A tryptophan on a helix, with small alanines just beyond it and lysines around it, marks this site on the large polyvalent protein-associated domain-containing protein from candidate-phyla bacteria. The binder is a nanobody, numbered sequentially along its chain, as is the target. All structures and binding effects here are predicted by computation, and none is measured in a laboratory.

Target, possibly a single domain: MTYAKYDELLKKKRTWYKAAQKSFCPILKEDIFFTSKGFRHLLYDGLGHARSRKERMYKVGLLPLVIPVIKSATKIDEYKPPAYSEKLKKMVEFWTLQSVVGKQNTTVTVVLRKIGTGNIHFYSVWKKQDRQKTKKPRD

Starting nanobody: DVQLQESGGGLVQAGGSLRLSCAASGSISSFYFVGWWRQAPGKEREFVARITPEGRTVLADSVKGRFTISIDSAENTLALQMNRLKPEDTAVYYCFALDSELYWGQGTQVTVSS

Backbone model:
């Protein structure tokens, strides 16, 4: 894939992301906001390092599945109650939602975050095999 | 294979109203969102409004209180009611639909004269 075609695809996905704005999450009874920080996290890791082009394409390619997960999740797969973040200088709270979505019945995990008293926003996405099987984690 | 066709654009004096309509070839209820963007001369395309099939709306701050977005399920059409129009609302208005992909109409010109 050329850099020009890569940049064009990212611009399309950014436009897609901006067009969504927010999505209602029935299990939390809250709106989930699609903020610039959430999109940035698809491109940069938690330490601020740019993800490789391959990783960015993987993450951005999952964006269309985020809304189905938010809408269809029936339980909170993992909850991390408010804890202080030295990096953000604020209390931070996380929810992990997981659902089987899409035409290929893909298990997709979505992480949601709340910073301080702010809105709950989209933070991260990945494909997930069944969690905590006997296999040891890699990365 | 999603086709979107805007109508209702035109020339109007400041303070006036226009109603834009968008017909979709597929069922509007099948999308995550449907809505409108606009592009003024020499500017980037900007978000105006979107609505879910369930009726949940988001409007840009610049149009809140003046514009109303709605869906007519029976007609399978999307509408944008634009009131108290200002010269800065002059733009090409694009209907969009969003599912796993983002689809655009061809645009309709709205010109607001002072």
């Amino acid at each position: 894939m050329t850099y020009a075609k890569y940049d064009e695809l990212l611009k399309k996905k950014r436009t897609w992301y901006k067009a969504a704005q927010k999505s209602f999450c029935p299990i939390l009874k809250e709106d989930i906001f699609f903020t610039s920080k959430g999109f940035r996290h698809l491109l940069y890791d938690g330490l601020g390092h740019a993800r490789s082009r391959k990783e960015r394409m993987y993450k951005v390619g999952l964006l269309p599945l985020v809304i189905p997960v938010i809408k269809s999740a029936t339980k909170i797969d993992e909850y991390k109650p408010p804890a202080y973040s030295e990096k953000l200088k604020k209390m931070v709270e996380f929810w992990t939602l997981q659902s089987v979505v899409g035409k290929q019945n893909t298990t997709v995990t979505v992480v949601l975050r709340k910073i301080g008293t702010g809105n709950i926003h989209f933070y991260s996405v990945w494909k997930k095999q069944d969690r905590q099987k006997t296999k040891k984690p890699r990365d | 294979d999603v086709q979107l066709q805007e109508s209702g654009g035109g020339l109007v004096q400041a303070g006036g109203s226009l109603r834009l309509s968008c017909a979709a070839s597929g069922s509007i209820s099948s999308f995550y969102f449907v809505g409108w963007w606009r592009q003024a001369p020499g500017k980037e395309r900007e978000f105006v409004a979107r609505i879910t099939p369930e009726g949940r709306t988001v409007l840009a701050d610049s149009v809140k209180g003046r514009f109303t977005i709605s869906i007519d399920s029976a007609e399978n059409t999307l509408a944008l009611q634009m009131n108290r129009l200002k010269p800065e609302d002059t733009a090409v208005y694009y209907c969009f639909a969003l599912d796993s992909e983002l689809y655009w109409g061809q645009g309709t010109q709205v010109t607001v004269s002072s």

That tryptophan is the target's W16. The nanobody covers its helix, a helical stretch around P64 to K71, and a strand carrying K22 and F24. Each mutant is made from, and compared with, the template: the best design so far, initially the starting nanobody.

## Mutant 1

Problem: What does F33W+R50M+L98D, spanning all three binding loops (CDRs), do?

Solution: It is predicted to be severely damaging, with no reliable pose. In the template, F33 lies against target A20 and I67, R50 hydrogen-bonds to the backbone of target A20 and K22, and L98 covers target W16 and A19. Added bulk, lost hydrogen bonds or a buried charge could each be responsible.

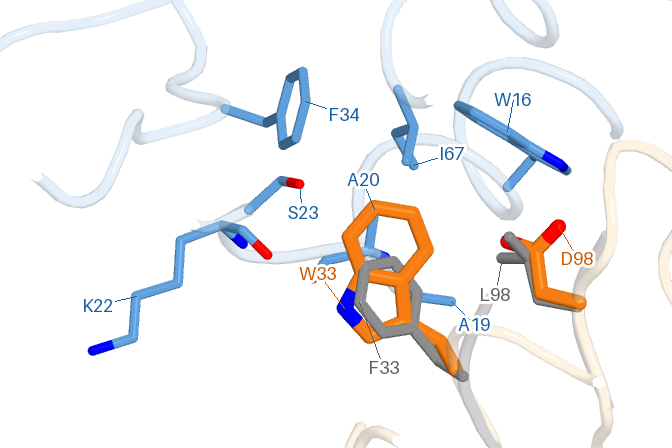
F33W and L98D overlaid on the earlier pose near target W16, A19, A20 and I67, with old side chains gray, new ones orange and target residues blue. Here and below, any dashes link polar atoms that lie close in one sampled model; the text follows the consensus of the predictions, so the two can differ.

## Mutant 2

Problem: How does Y32D+L98R+E101Q fare in CDR1 and CDR3?

Solution: The prediction is severe damage, and the complex becomes uncertain. Template Y32 rests on target W16, I67 and P68 and hydrogen-bonds to the P64 backbone, while E101 only grazes target W16. Charges at 32 and 98 probably suit this nonpolar surface poorly.

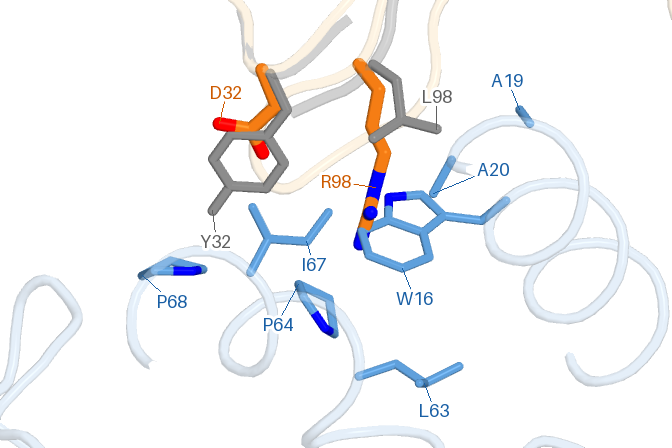
L98R and Y32D overlaid on the earlier pose near target W16, A19, I67 and P68.

## Mutant 3

Problem: What about F33L in CDR1 with R50Y+E54K in CDR2?

Solution: This trio is predicted to be highly damaging, leaving no dependable binding mode. Tyrosine cannot copy R50's hydrogen-bonding geometry, and K54 puts a positive charge where E54 brushes target K71. Neither can be separated from the loss of the F33 ring.

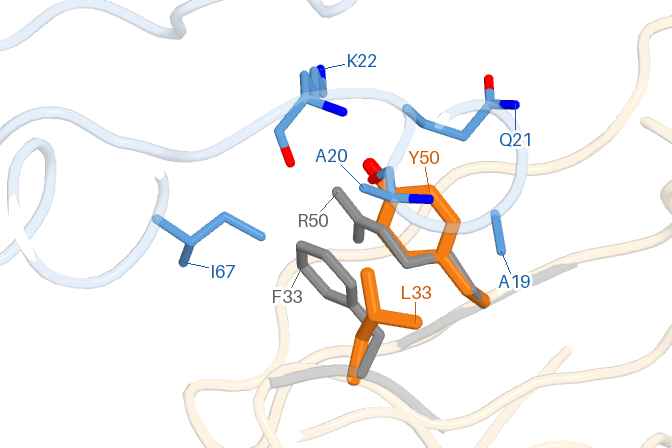
R50Y and F33L overlaid on the earlier pose near target A20, K22 and I67.

## Mutant 4

Problem: What follows from Y32N+F33L+L98H in CDR1 and CDR3?

Solution: Heavy damage is predicted, with no settled placement. The template residues together cover target W16, A19, A20, I67 and P68. Asparagine and histidine are uncharged or only weakly charged, but may still be too polar for that patch.

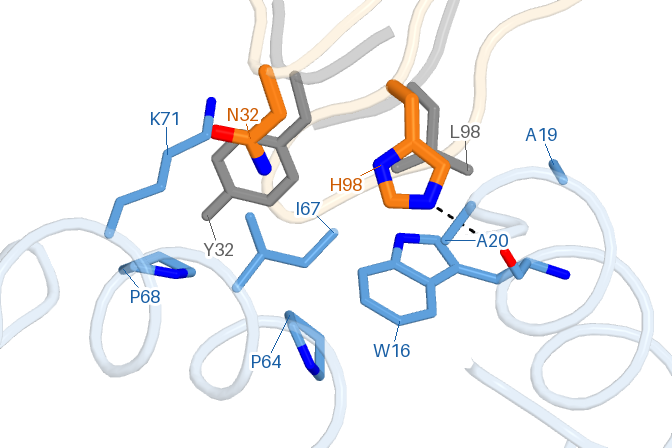
L98H and Y32N near target W16, A19, I67 and P68.

## Mutant 5

Problem: What does R56L do alone in CDR2?

Solution: It is predicted to be severely damaging, and the pose is no longer trustworthy. R56 lies against target F24. Leucine might seem a natural partner for that ring, but arginine offers longer reach and possibly a cation–π interaction.

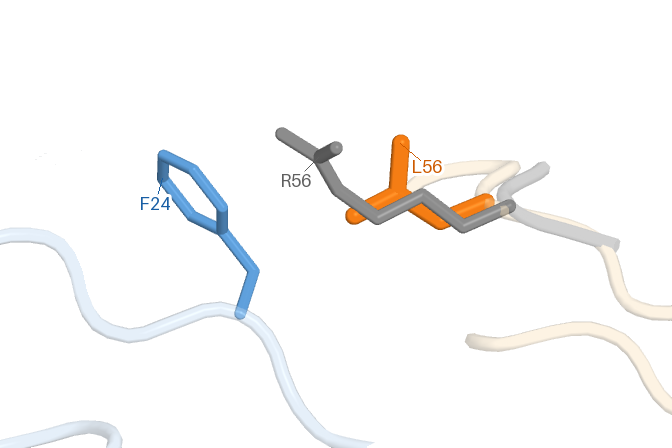
R56L beside target F24.

## Mutant 6

Problem: How does CDR3 respond to E101Y?

Solution: The mutation is predicted to be damaging. Tyrosine, like glutamate, only skims target W16, and the nanobody's framework W37 loses contact with target T15. The ring gains nothing, though these small shifts do not fully explain the decline.

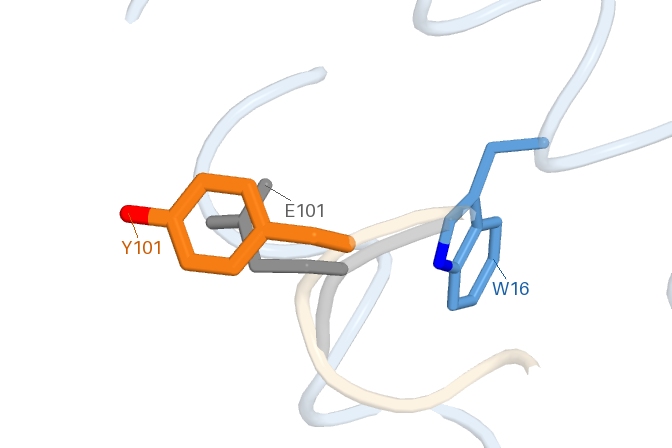
E101Y beside target W16.

## Mutant 7

Problem: And the same exchange in CDR2, E54Y?

Solution: Here the predicted damage is large. E54's light touch on target K71 gives way to no lasting contact, and the nanobody's W37 again leaves target T15. Attraction between glutamate and lysine may matter more than their slight contact suggests.

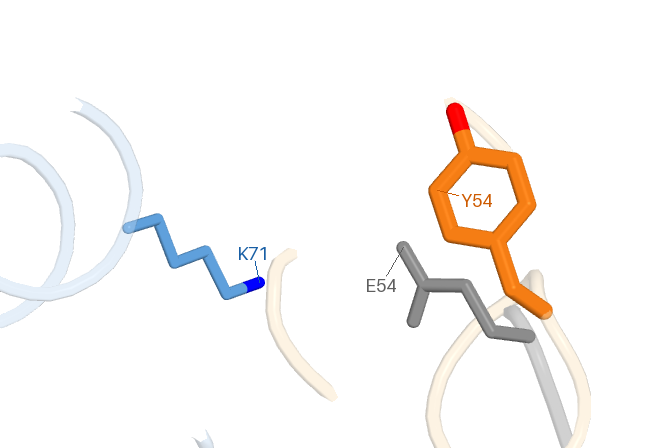
E54Y near target K71.

## Mutant 8

Problem: What is the effect of L102G in CDR3?

Solution: Glycine is predicted to be very damaging, with no credible pose. L102 sits against target T15 and W16. Removing its side chain probably uncovers that surface and loosens the loop.

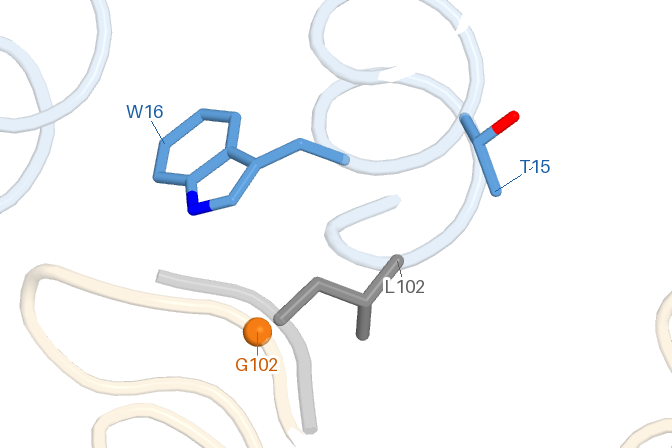
L102G overlaid on the earlier pose near target T15 and W16.

## Mutant 9

Problem: What about L102I at the same position?

Solution: Isoleucine is predicted to be advantageous, and this mutant becomes the template. The side chain's contact moves from target T15 and W16 to K12, a turn earlier on the helix. It keeps the nonpolar bulk that glycine lacks, and its different branching may fit better.

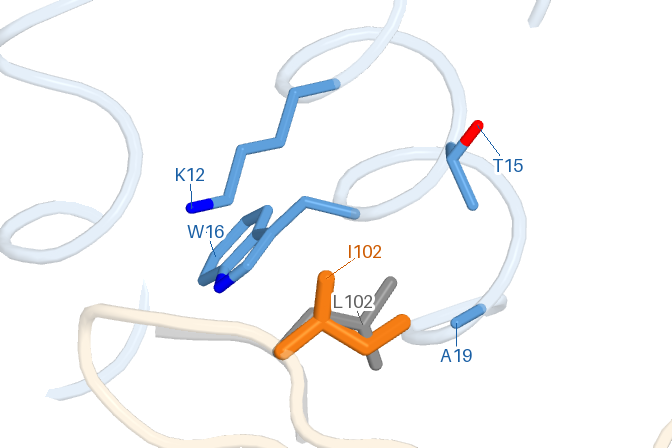
L102I among target K12, T15, W16 and A19.

## Mutant 10

Problem: What does D99S do in CDR3?

Solution: It is predicted to be tolerated, with no real gain, so the template stays. Both residues hydrogen-bond to target W16 through their backbone, which may explain why the side chain matters little. The nanobody's S100 loses contact with target P64 at no evident cost.

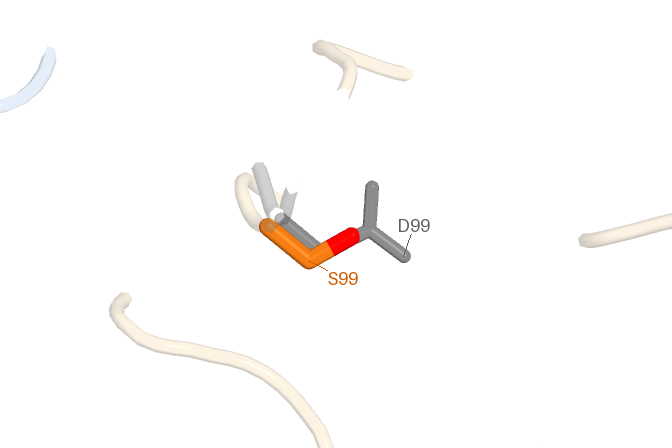
D99S, with no target residue close enough to be drawn.

## Mutant 11

Problem: How does V58D fare in CDR2?

Solution: The prediction is advantageous, and D58 joins I102 in the template. Valine touches target Q21 and K22, whereas aspartate keeps K22 and forms a salt bridge with it, apparently outweighing the like charge of nearby target D31.

The interface also shifts. The nanobody's R50 now leans on target K22 and its L98 on target A20, while its F33 loses target I67 and its W37 loses target T15 and K18.

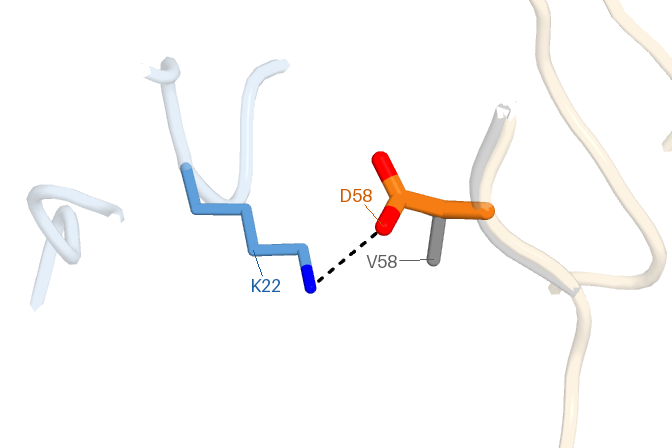
V58D beside target K22, with the old binder laid onto the new pose.

## Mutant 12

Problem: What happens with F33Y+D58V+I102L, one mutation in each CDR?

Solution: The combination is predicted to be damaging. Y33 keeps target A20, reaches I67 and hydrogen-bonds to the K22 backbone, while L102 keeps target T15 and W16 but drops A19, which I102 now reaches in the template. The salt bridges from position 58 to target K22 and from E54 to target K71 disappear. Two earlier gains are reversed here, so tyrosine itself cannot be judged.

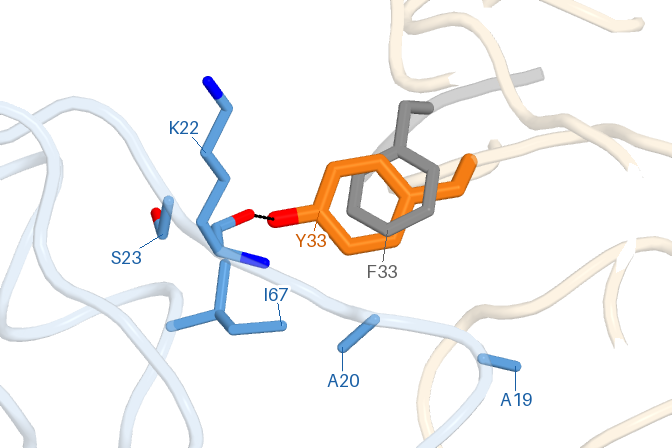
F33Y near target A20, K22 and I67.

## Mutant 13

Problem: What does F96N do at the base of CDR3?

Solution: Asparagine is predicted to be damaging. F96 only brushes target A19 in this template, and N96 holds no stable contact. So small a loss explains little, and the ring may also support the nanobody's own loop.

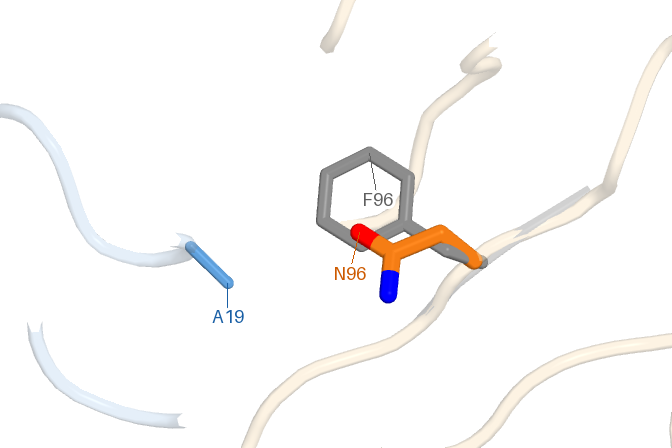
F96N near target A19.

## Mutant 14

Problem: How does Y32S+F33H+R56L, in CDR1 and CDR2, compare?

Solution: It is predicted to be severely damaging, without a convincing pose. Serine removes the ring covering target W16, I67 and P68, and histidine brings polarity to target A20. R56L is already very costly alone in the starting design, so the CDR1 mutations cannot be assessed separately.

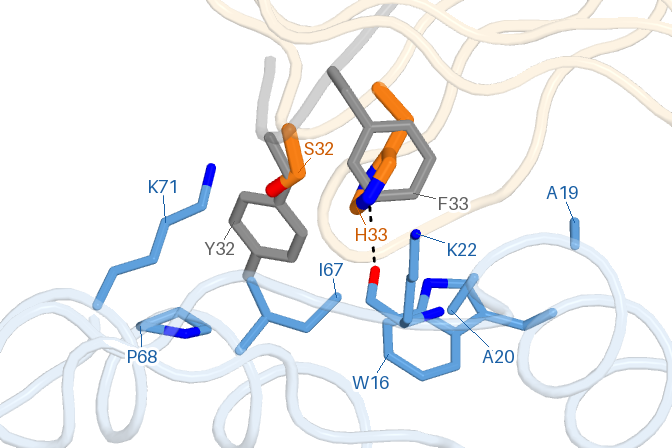
Y32S and F33H near target W16, A20, I67 and P68.

## Mutant 15

Problem: What comes of Y32W+F33I+I102L in CDR1 and CDR3?

Solution: Together they are predicted to be advantageous, giving a new template that retains D58. W32 gives up Y32's hydrogen bonds to target P64 and K71 but spreads across W16, P64, I67 and P68. I33 keeps target A20, and L102 matches isoleucine's contacts with target T15, W16 and A19. The broader ring is a plausible source of the gain, though no mutation is isolated.

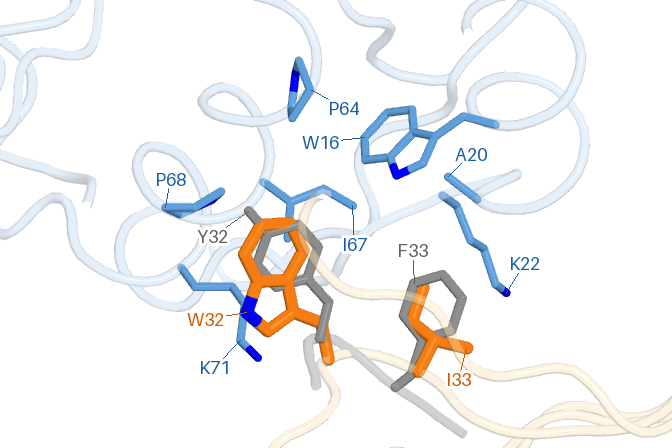
Y32W and F33I near target W16, A20, P64, I67 and P68.

## Mutant 16

Problem: What does R56Q in CDR2 do with S100L+E101S in CDR3?

Solution: The predicted result is strongly damaging. L100 firms up contact with target P64, but Q56 hardly reaches target F24, and S101 loses the salt bridge that E101 makes to target K12 in this template. The bridge from E54 to target K71 also goes. These losses seem to outweigh the added packing.

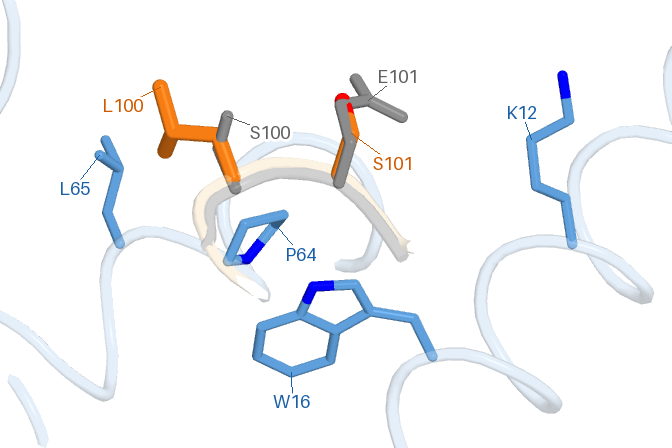
S100L and E101S near target K12, W16 and P64.

## Mutant 17

Problem: What is the effect of L98A in CDR3?

Solution: Alanine is predicted to be severely damaging, and no pose can be trusted. L98 fills the space over target W16, A19 and A20. Since alanine is also nonpolar, the position appears to need size as well.

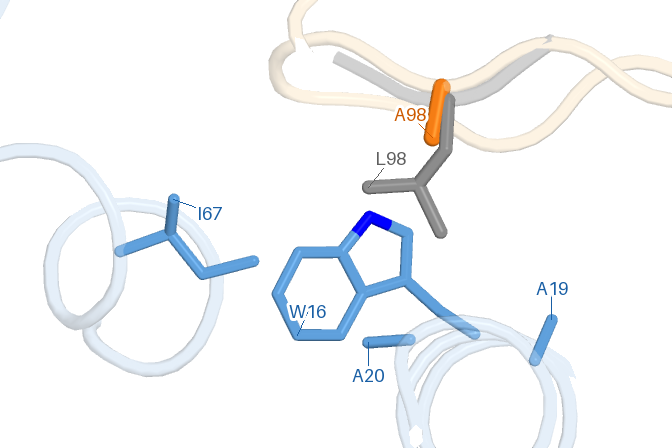
L98A overlaid on the earlier pose near target W16, A19 and A20.

## Mutant 18

Problem: How does W32V fare in CDR1?

Solution: Valine is predicted to be damaging, so the template stays. It retains target I67 but loses W16, P64 and P68, and renewed contact between the nanobody's S100 and target P64 does not compensate. A broad ring seems better suited to spanning both helices.

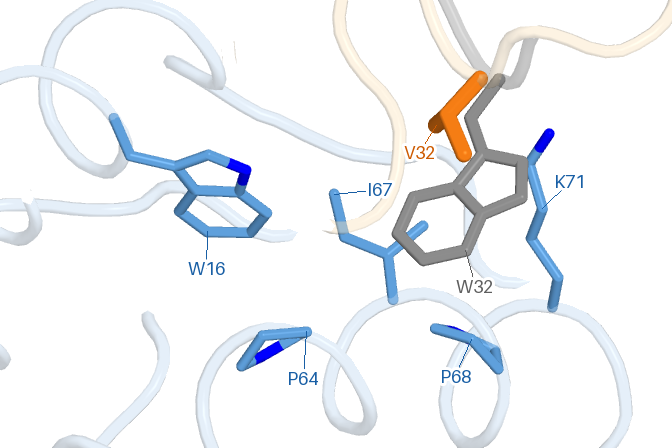
W32V near target W16, P64, I67 and P68.

## What the target wants

The best design is mutant 15, which differs from the start by Y32W+F33I+V58D. It is predicted to bind far better than the start, with a confidently modelled interface.

Final nanobody: DVQLQESGGGLVQAGGSLRLSCAASGSISSFWIVGWWRQAPGKEREFVARITPEGRTDLADSVKGRFTISIDSAENTLALQMNRLKPEDTAVYYCFALDSELYWGQGTQVTVSS

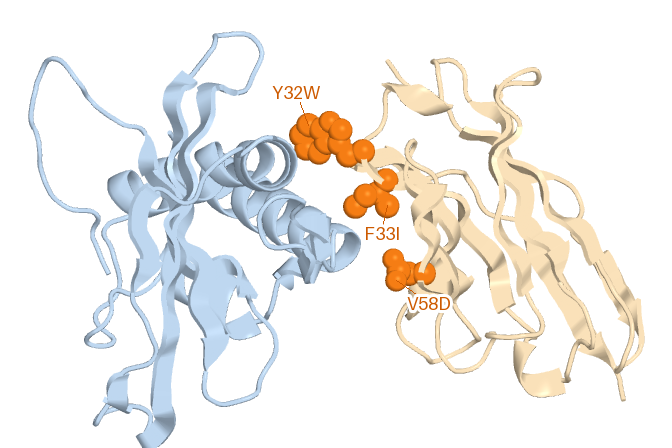
The final complex, with the target pale blue, the binder pale orange and side chains that differ from the start as orange spheres.

The predictions favor nonpolar cover around target W16: a large aromatic at binder position 32, leucine at 98, and leucine or isoleucine at 102. Isoleucine at 33 serves against target A20, and phenylalanine is preferred to asparagine at 96. Position 99 works through its backbone and accepts serine.

Around that core, they favor acidic binder residues facing target lysines: D58 for K22, E54 for K71 and E101 for K12. They also favor keeping R56 against target F24. R50 supplies hydrogen bonds to the target backbone, though it is only ever replaced in combinations.

The predictions argue against shrinking 32, 98 or 102, placing tyrosine at 54 or 101, and replacing R56 with leucine. Polar or charged residues at 32 and 98 also look best avoided, although that evidence comes only from combined mutations.